Q: Which surface of the target, a type 1 fimbrial protein, does this minibinder cover?

The target sequence is: MKKIIVLAVSLAGYASLGTANAASTGQIQFVGEITGATCNATVNGTSNATVTLPTVSNSQLQSAGNTAGKTSFTIELSECTALGAMTQGSAFFESGSAVNIATGRLKNTAPTNAASNVTLQLRDASSDAAIKVGDSTQTTSNTYVNLPTTAGGKAQLPYTVEYYAENAVTAGKVNSSVVYSIQYK

The starting binder is: QKFSKNKHRIFILAYILPESELNGDGDGDGDSDSARERRRKLREAEEEFEPWAAREMAEFERERARQ

A model of the two together, with the target as the first chain:
């Protein structure tokens, strides 16, 4: 009958949702630090970048998990200074009001005639891994590239963005935005 | 692991149409009623997007300048 006591201990561990409050009030560990390193960052040759997806039919996006309109964009790094010992860089896509925290996908923020049930999925173009925007897994999962060390040198951070169906998508407008910073190692 | 203080923003513009509005342009002249309606919808979306993106960018730049 000692097995009953062990099962009760396991059930207490299963109720961990109630114990998460202690972590939120007790200790916060920083996963990185701020550096004075800077690189110039542009997308498609501009600092005020707009990425435009192709127009697609909502017929392609009628089941949860369907994707369409996968579109490449590249963050180009140049004129890097104050790198110290750091040799590699990557984008870190930050959380914000346009980000669904649970999924890391970008919300449709179109103000009128918005398509319903559609989000935008960012991916690392090198690995094709889904990027969970705002999530710290990006510090290890996003691909790092070698930074330029010579005058006029450039580095390329390739990504994709695509429509993602959360459920059957309706026709309409789609717009969004994401903030990024450069992470170094 | 180290992070830059500099932040950057990407805007995304897109449009989703019903299948009938994509396929109605198949007659080859490019000036069908479907093609004109598609162009009109895309233009209206862009006209709404541009001032919104400009306001968002201006606010983003002001916040970045305070840091």
């Amino acid at each position: 009958m000692k097995k009953i006591i062990v099962l009760a201990v396991s059930l207490a561990g299963y109720a961990s949702l109630g114990t998460a409050n202690a972590a939120s009030t007790g200790q916060i560990q920083f996963v990185g630090e701020i550096t004075g390193a800077t690189c110039n960052a542009t997308v498609n040759g501009t600092s005020n970048a707009t990425v435009t997806l192709p127009t697609v039919s909502n017929s392609q996006l009628q089941s949860a998990g369907n994707t369409a309109g996968k579109t490449s964009f590249t963050i180009e790094l140049s004129e890097c200074t104050a790198l110290g010992a750091m040799t590699q860089g990557s984008a870190f896509f930050e959380s914000g009001s346009a980000v669904n925290i649970a999924t890391g996908r970008l919300k449709n923020t179109a103000p009128t005639n918005a398509a319903s049930n559609v989000t935008l999925q960012l991916r690392d173009a090198s690995s094709d891994a889904a990027i969970k925007v705002g999530d710290s897994t990006q510090t290890t999962s996003n691909t790092y590239v070698n930074l330029p060390t010579t005058a006029g040198g450039k580095a390329q951070l390739p990504y994709t963005v695509e429509y993602y169906a959360e459920n059957a998508v309706t026709a309409g407008k789609v717009n969004s935005s994401v903030v990024y910073s450069i992470q170094y190692k | 692991q180290k992070f830059s203080k500099n932040k950057h923003r990407i805007f995304i513009l897109a449009y989703i149409l019903p299948e009938s509005e994509l396929n109605g342009d198949g007659d080859g002249d490019g000036d069908s009623d479907s093609a004109r309606e598609r162009r009109r919808k895309l233009r209206e979306a862009e006209e709404e997007f541009e001032p919104w993106a400009a306001r968002e960018m201006a606010e983003f730049e002001r916040e970045r300048a305070r840091q």

A: It covers a long groove beside the target's C-terminal strand. The binder's N-terminal loop and strand run along it, making backbone hydrogen bonds, while its helices rest against the rim. All structures and binding effects described here are computed predictions rather than measurements.

Q: What happens when binder Arg9 changes to Ile?

A: The modelled interaction gets stronger. This strand residue gives up its hydrogen bond to target Ser177 but still lies against Ser177 and Val179. A beta-branched, nonpolar side chain may suit both the strand and the neighbouring valine. This becomes the working design.

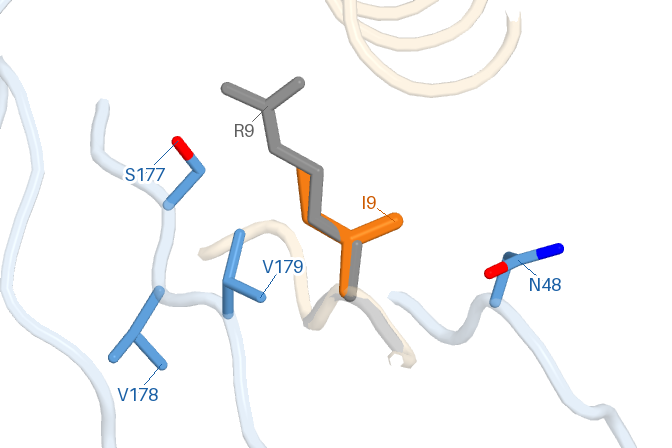
Arg9 to Ile, with the old side chain gray, the new one orange, and target residues including Ser177 and Val179 blue. These views use one predicted model apiece and draw its polar contacts as dashes; the discussion ignores those that don't recur across predictions.

Q: And Ala45 to Lys, in the binder's second helix?

A: That is predicted to be harmful. Alanine sits against target Lys173, whereas lysine hardly reaches it, perhaps because like charges repel. Ala45 stays.

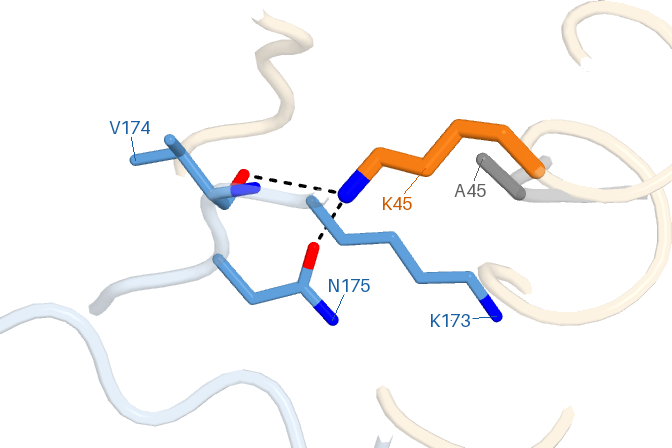
Ala45 to Lys, near target Lys173 and Asn175.

Q: How does Ile10 to Lys fare in the binder's strand?

A: It is predicted to impair binding severely and is dropped. Isoleucine nestles among target Val43, Phe73 and Tyr180. The lysine design has no reliable placement, so its contacts are unknown, but burying a charge there is probably costly.

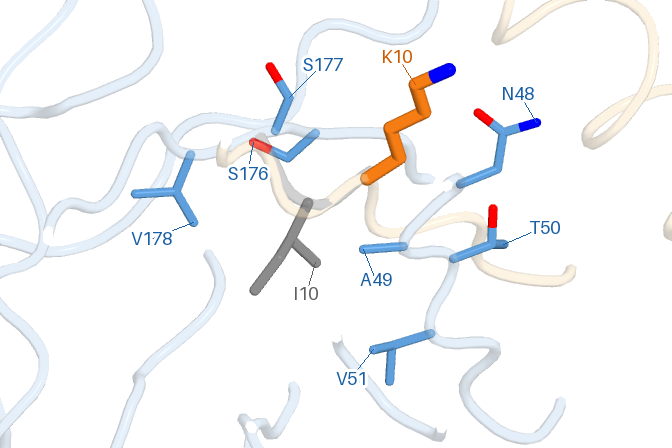
Ile10 to Lys, with target Ala49, Val51 and Val178.

Q: What about a design combining Ile9 to Leu, Ile10 to Glu, Leu17 to Val and Leu22 to Ile?

A: The modelled interaction gets much weaker, so none is kept. Binder Leu9 only grazes the target, Glu10 loses target Phe73 and Tyr180, and binder Ile22 loses target Val56. Binder Val17 preserves the old contacts. The charge at position 10 is a suspect, but this design cannot separate the edits.

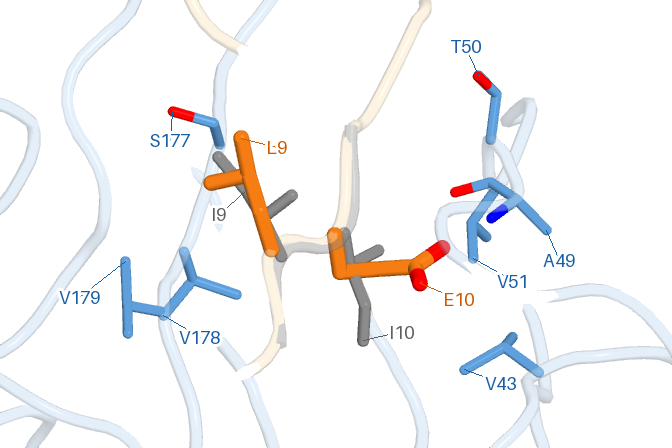
Ile10 to Glu and Ile9 to Leu, with target Val43, Val51 and Val179.

Q: What does Leu13 to Lys do in the binder's strand?

A: It is predicted to improve binding. The backbone bonds to target Val51 and Leu53 persist, and lysine adds contact with target Thr52. Its long chain can plausibly rest there while its charge stays in water. Lys13 joins the working design.

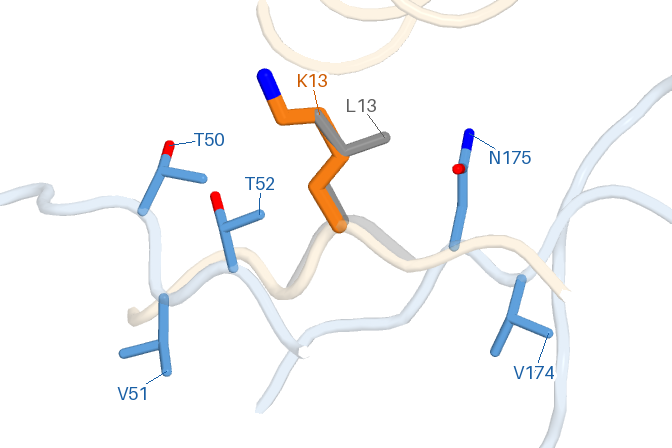
Leu13 to Lys, beside target Val51 and Thr52.

Q: Suppose the binder takes Ala14 to Pro, Leu17 to Asn, Glu56 to Gln and Phe60 to Gly?

A: The set is predicted to be very harmful and is discarded. No trustworthy arrangement of the complex emerges. Proline cannot donate a backbone hydrogen bond, which may disrupt pairing with target Val174. Packing by binder Leu17 on target Thr55 and binder Phe60 on target Val179 is also at risk, so the blame is uncertain.

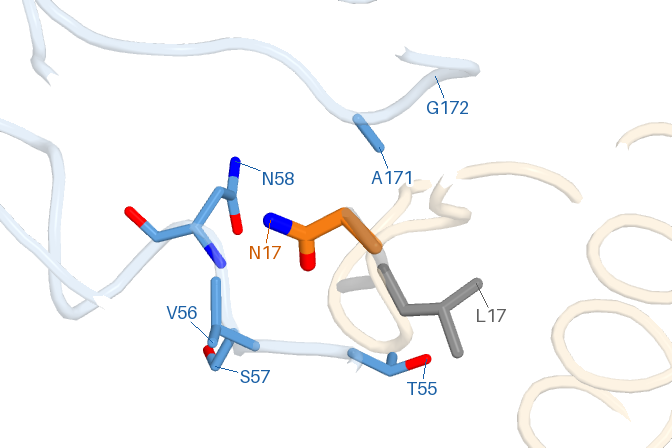
Leu17 to Asn, with target Thr55, Val56 and Asn58.

Q: And Phe3 to Ile, in the binder's N-terminal loop?

A: Predicted binding is about the same. Isoleucine keeps the backbone bonds to target Glu33 and Thr35 and the packing against Phe92 and Gln183, trading Gly32 and Thr139 for Ser181. The ring seems dispensable, but the working design is unchanged.

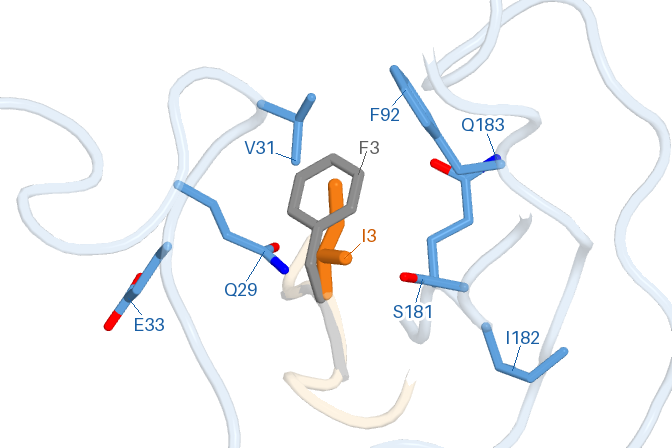
Phe3 to Ile, near target Phe92, Ser181 and Gln183.

Q: What if Phe3 to Ile comes with Lys5 to Thr, His8 to Gln and Ile16 to Val?

A: The combination is predicted to be harmless, with no gain, and is not adopted. Binder Thr5 still touches target Ile34, while binder Gln8 keeps target Tyr180 but loses Ala41. Binder Ile3 and Val16 retain their backbone bonds.

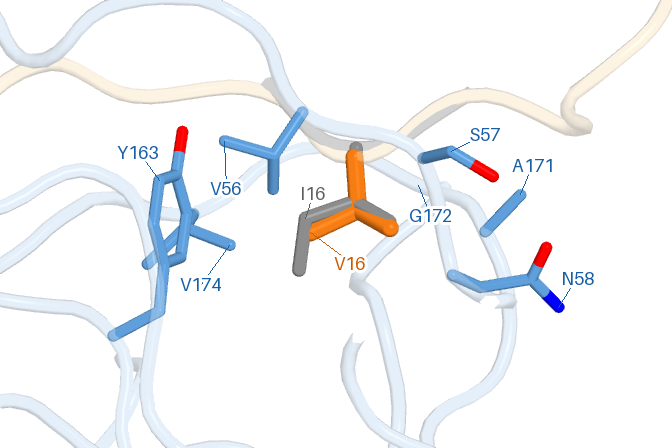
Ile16 to Val, with target Asn58, Tyr163 and Ala171.

Q: How about Ile16 to Val alone, at the end of the binder's strand?

A: The modelled interaction holds roughly steady. Valine loses target Val118 and Val174 but gains Ala115, and binder Ala14 now meets target Leu53. These shifts may offset each other. The working design stays as it is.

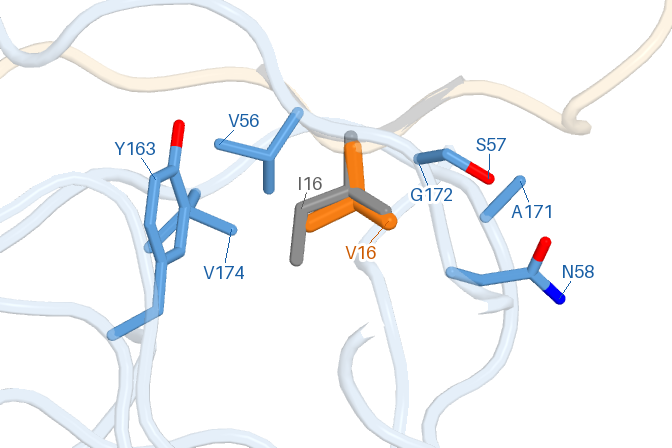
Ile16 to Val, among target Tyr163, Ala171 and Val174.

Q: What comes of binder Ile10 to Met?

A: It is predicted to be harmless. Methionine keeps target Val43, Val51, Phe73 and Tyr180 and adds packing against Ala49 and Val178, while binder Ile12 and Met57 lose some contact. With no net benefit, it is not kept.

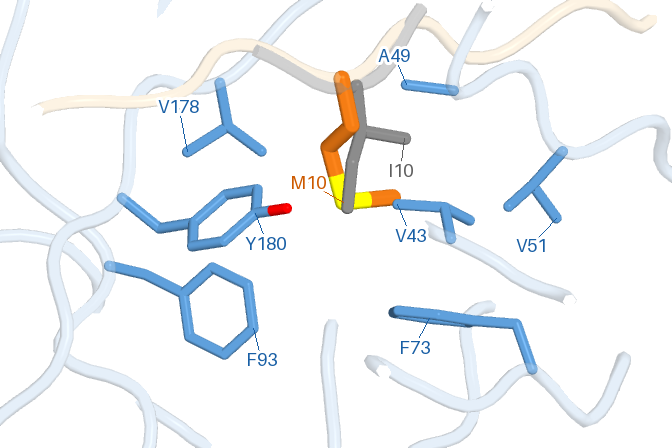
Ile10 to Met, among target Val43, Phe73 and Tyr180.

Q: And Ile10 to Leu?

A: Predicted binding barely changes. Leucine also packs against target Ala49 and Val178, but loses Tyr180. The pocket appears to accept several nonpolar shapes, and binder Ile10 remains.

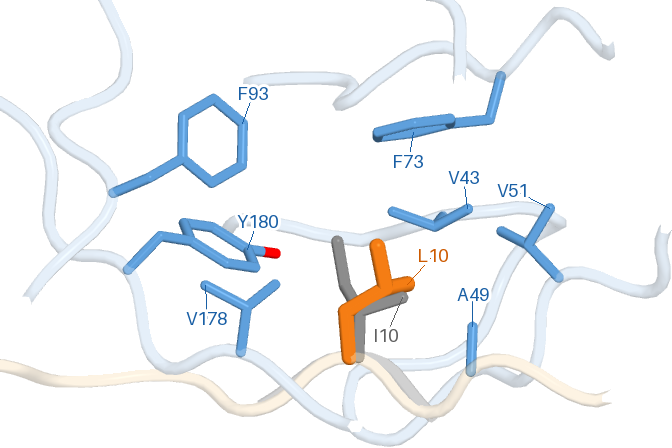
Ile10 to Leu, among target Ala49, Phe73 and Val178.

Q: What about Leu42 to Asp, in the binder's second helix?

A: The modelled interaction gets weaker, so Leu42 stays. Leucine only brushes target Thr55, and aspartate makes no lasting contact. Binder Lys13 also loses target Thr52, which hints at an indirect effect, but the contacts give no clear explanation.

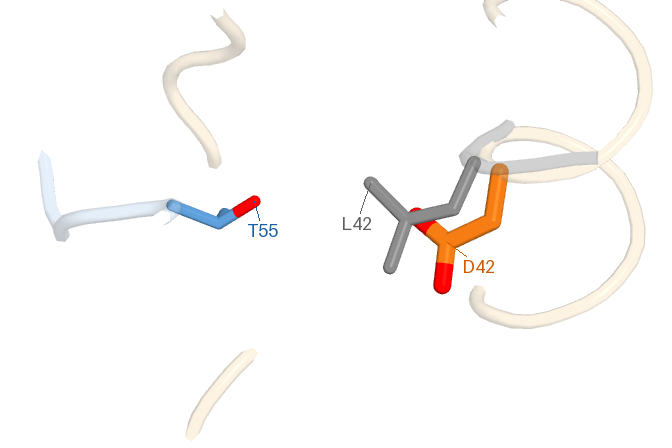
Leu42 to Asp, with target Thr55.

Q: How does a design with Phe11 to Tyr, Tyr15 to Ala, Leu17 to Ala and Glu48 to Gln compare?

A: These edits are predicted to impair binding greatly, and none carries forward. The alanines give up packing against target Gly172, Lys173 and Thr55. Binder Gln48 lacks the salt bridge to target Lys173, and binder Tyr11 loses target Thr50. The losses may add up, though their shares are unknown.

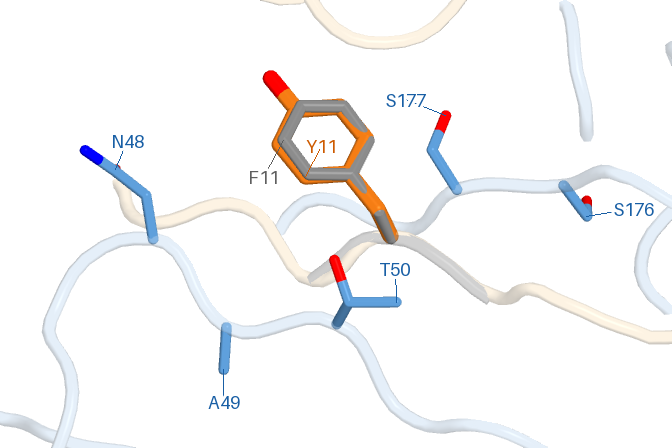
Phe11 to Tyr, near target Thr50 and Ser177.

Q: And Phe3 to Ile, Ile16 to Val, Gly24 to Ala and Met57 to Leu together?

A: They are predicted to be helpful, and all enter the working design. Binder Ile3 and Val16 sit much as they do singly, when neither helps. Binder Leu57 touches target Asn48 as methionine does, and binder Phe11 now reaches it too. Ala24 has no stable target contact but may steady the binder's first helix. The gain belongs to the set.

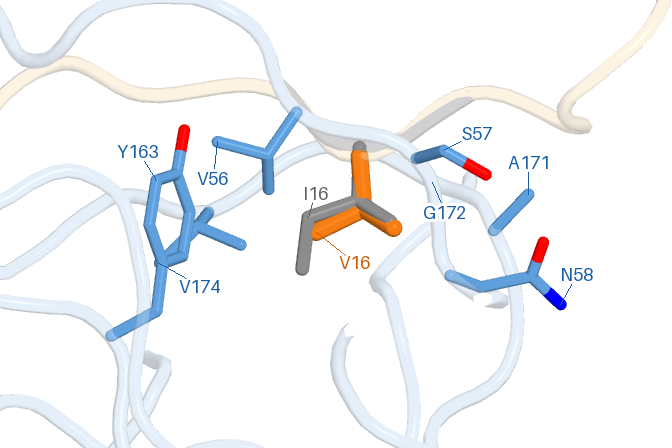
Ile16 to Val, beside target Asn58, Tyr163 and Gly172.

Q: What follows from binder Phe11 to Lys, Leu17 to Ala, Glu19 to Asp and Leu22 to Phe?

A: The modelled interaction becomes far weaker, and the set is dropped. Binder Lys11 loses target Asn48 and Ser177, and binder Ala17 loses target Thr55, although both keep their backbone bonds. Binder Asp19 and Phe22 keep the same partners, while Phe49 and Trp52 shed some packing. Backbone pairing alone seems insufficient.

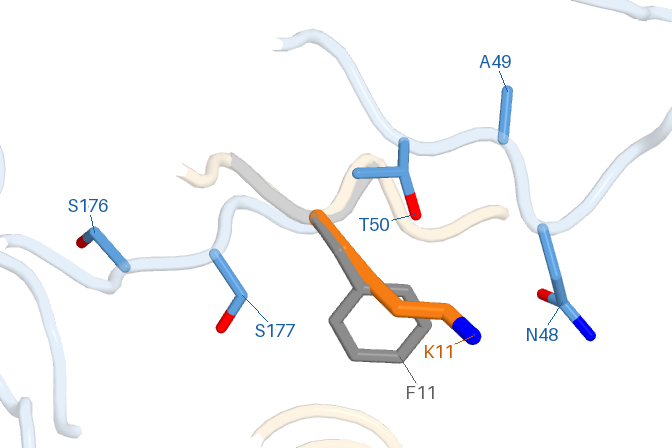
Phe11 to Lys, near target Asn48, Thr50 and Ser177.

Q: What does binder Ile3 to Gln do?

A: It is predicted to be neutral. Glutamine keeps the backbone bonds and target Phe92, exchanging other packing for hydrogen bonds to target Glu94 and Ser181. This site seems to tolerate polarity, but the edit is not kept.

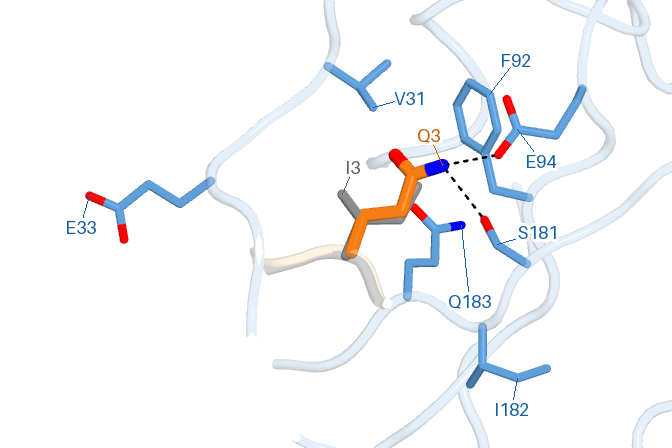
Ile3 to Gln, with target Phe92, Glu94 and Ser181.

Q: And Glu63 to Arg, late in the binder's second helix?

A: The charge reversal is predicted to be harmless. Glutamate has no persistent target contact and arginine merely skims target Ser97, so the position looks peripheral. Binder Glu63 stays.

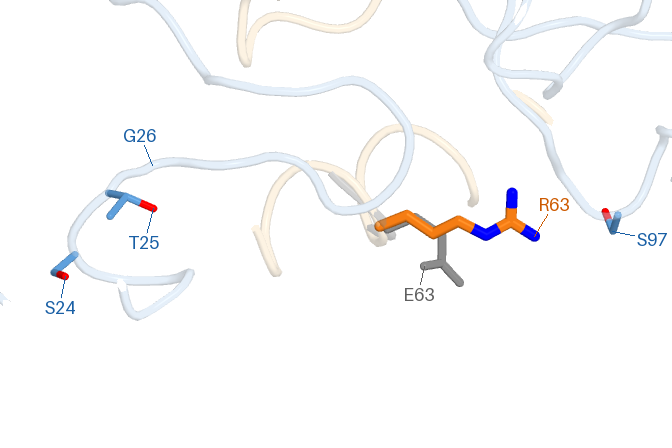
Glu63 to Arg, near target Ser97.

Q: What about binder Ile10 to Glu by itself?

A: It is predicted to impair binding and is rejected. Glutamate keeps the backbone bond to target Val178 but loses Phe73 and Tyr180. Together with the lysine result, this suggests that the pocket disfavors either charge.

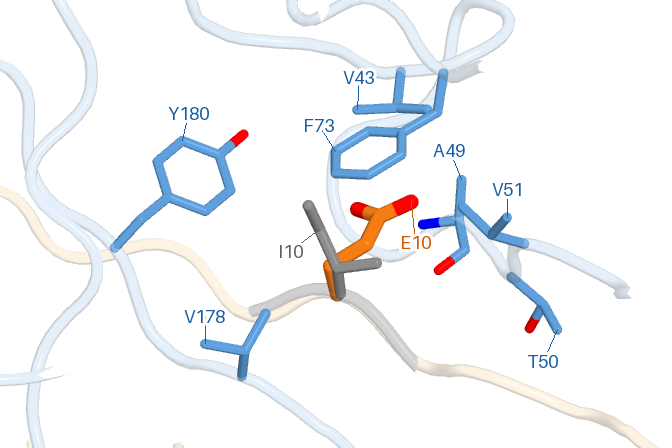
Ile10 to Glu, among target Val43, Phe73 and Tyr180.

Q: Which design is best overall?

A: It is the working design carrying Phe3 to Ile, Arg9 to Ile, Leu13 to Lys, Ile16 to Val, Gly24 to Ala and Met57 to Leu. Its predicted binding is far better than the starting binder's, and its interface is modelled with confidence.

Its sequence is: QKISKNKHIIFIKAYVLPESELNADGDGDGDSDSARERRRKLREAEEEFEPWAARELAEFERERARQ

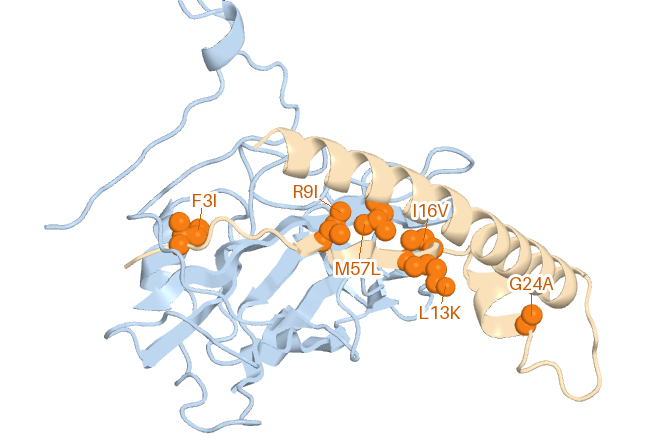
The whole final complex, with the target pale blue, the binder pale orange, and side chains that differ from the start as orange spheres.

Q: What does this target want from a binder?

A: The predictions favor a strand, binder positions 8 to 16, that pairs with both edges of the groove and packs its side chains against it. Position 10 wants a nonpolar residue such as Ile, Leu or Met for the pocket around target Phe73. Ile does better than Arg at binder position 9, and Lys better than Leu at 13, so hydrophobicity does not pay everywhere. Position 3 accepts Phe, Ile or Gln, and 16 accepts Ile or Val.

They also favor keeping binder Phe11, Tyr15, Leu17 and the Glu48 salt bridge, and keeping proline out of the strand, though that evidence comes only from combined edits. The changes they most directly disfavor are a charge at binder position 10, Asp at 42, and Lys at 45, next to target Lys173.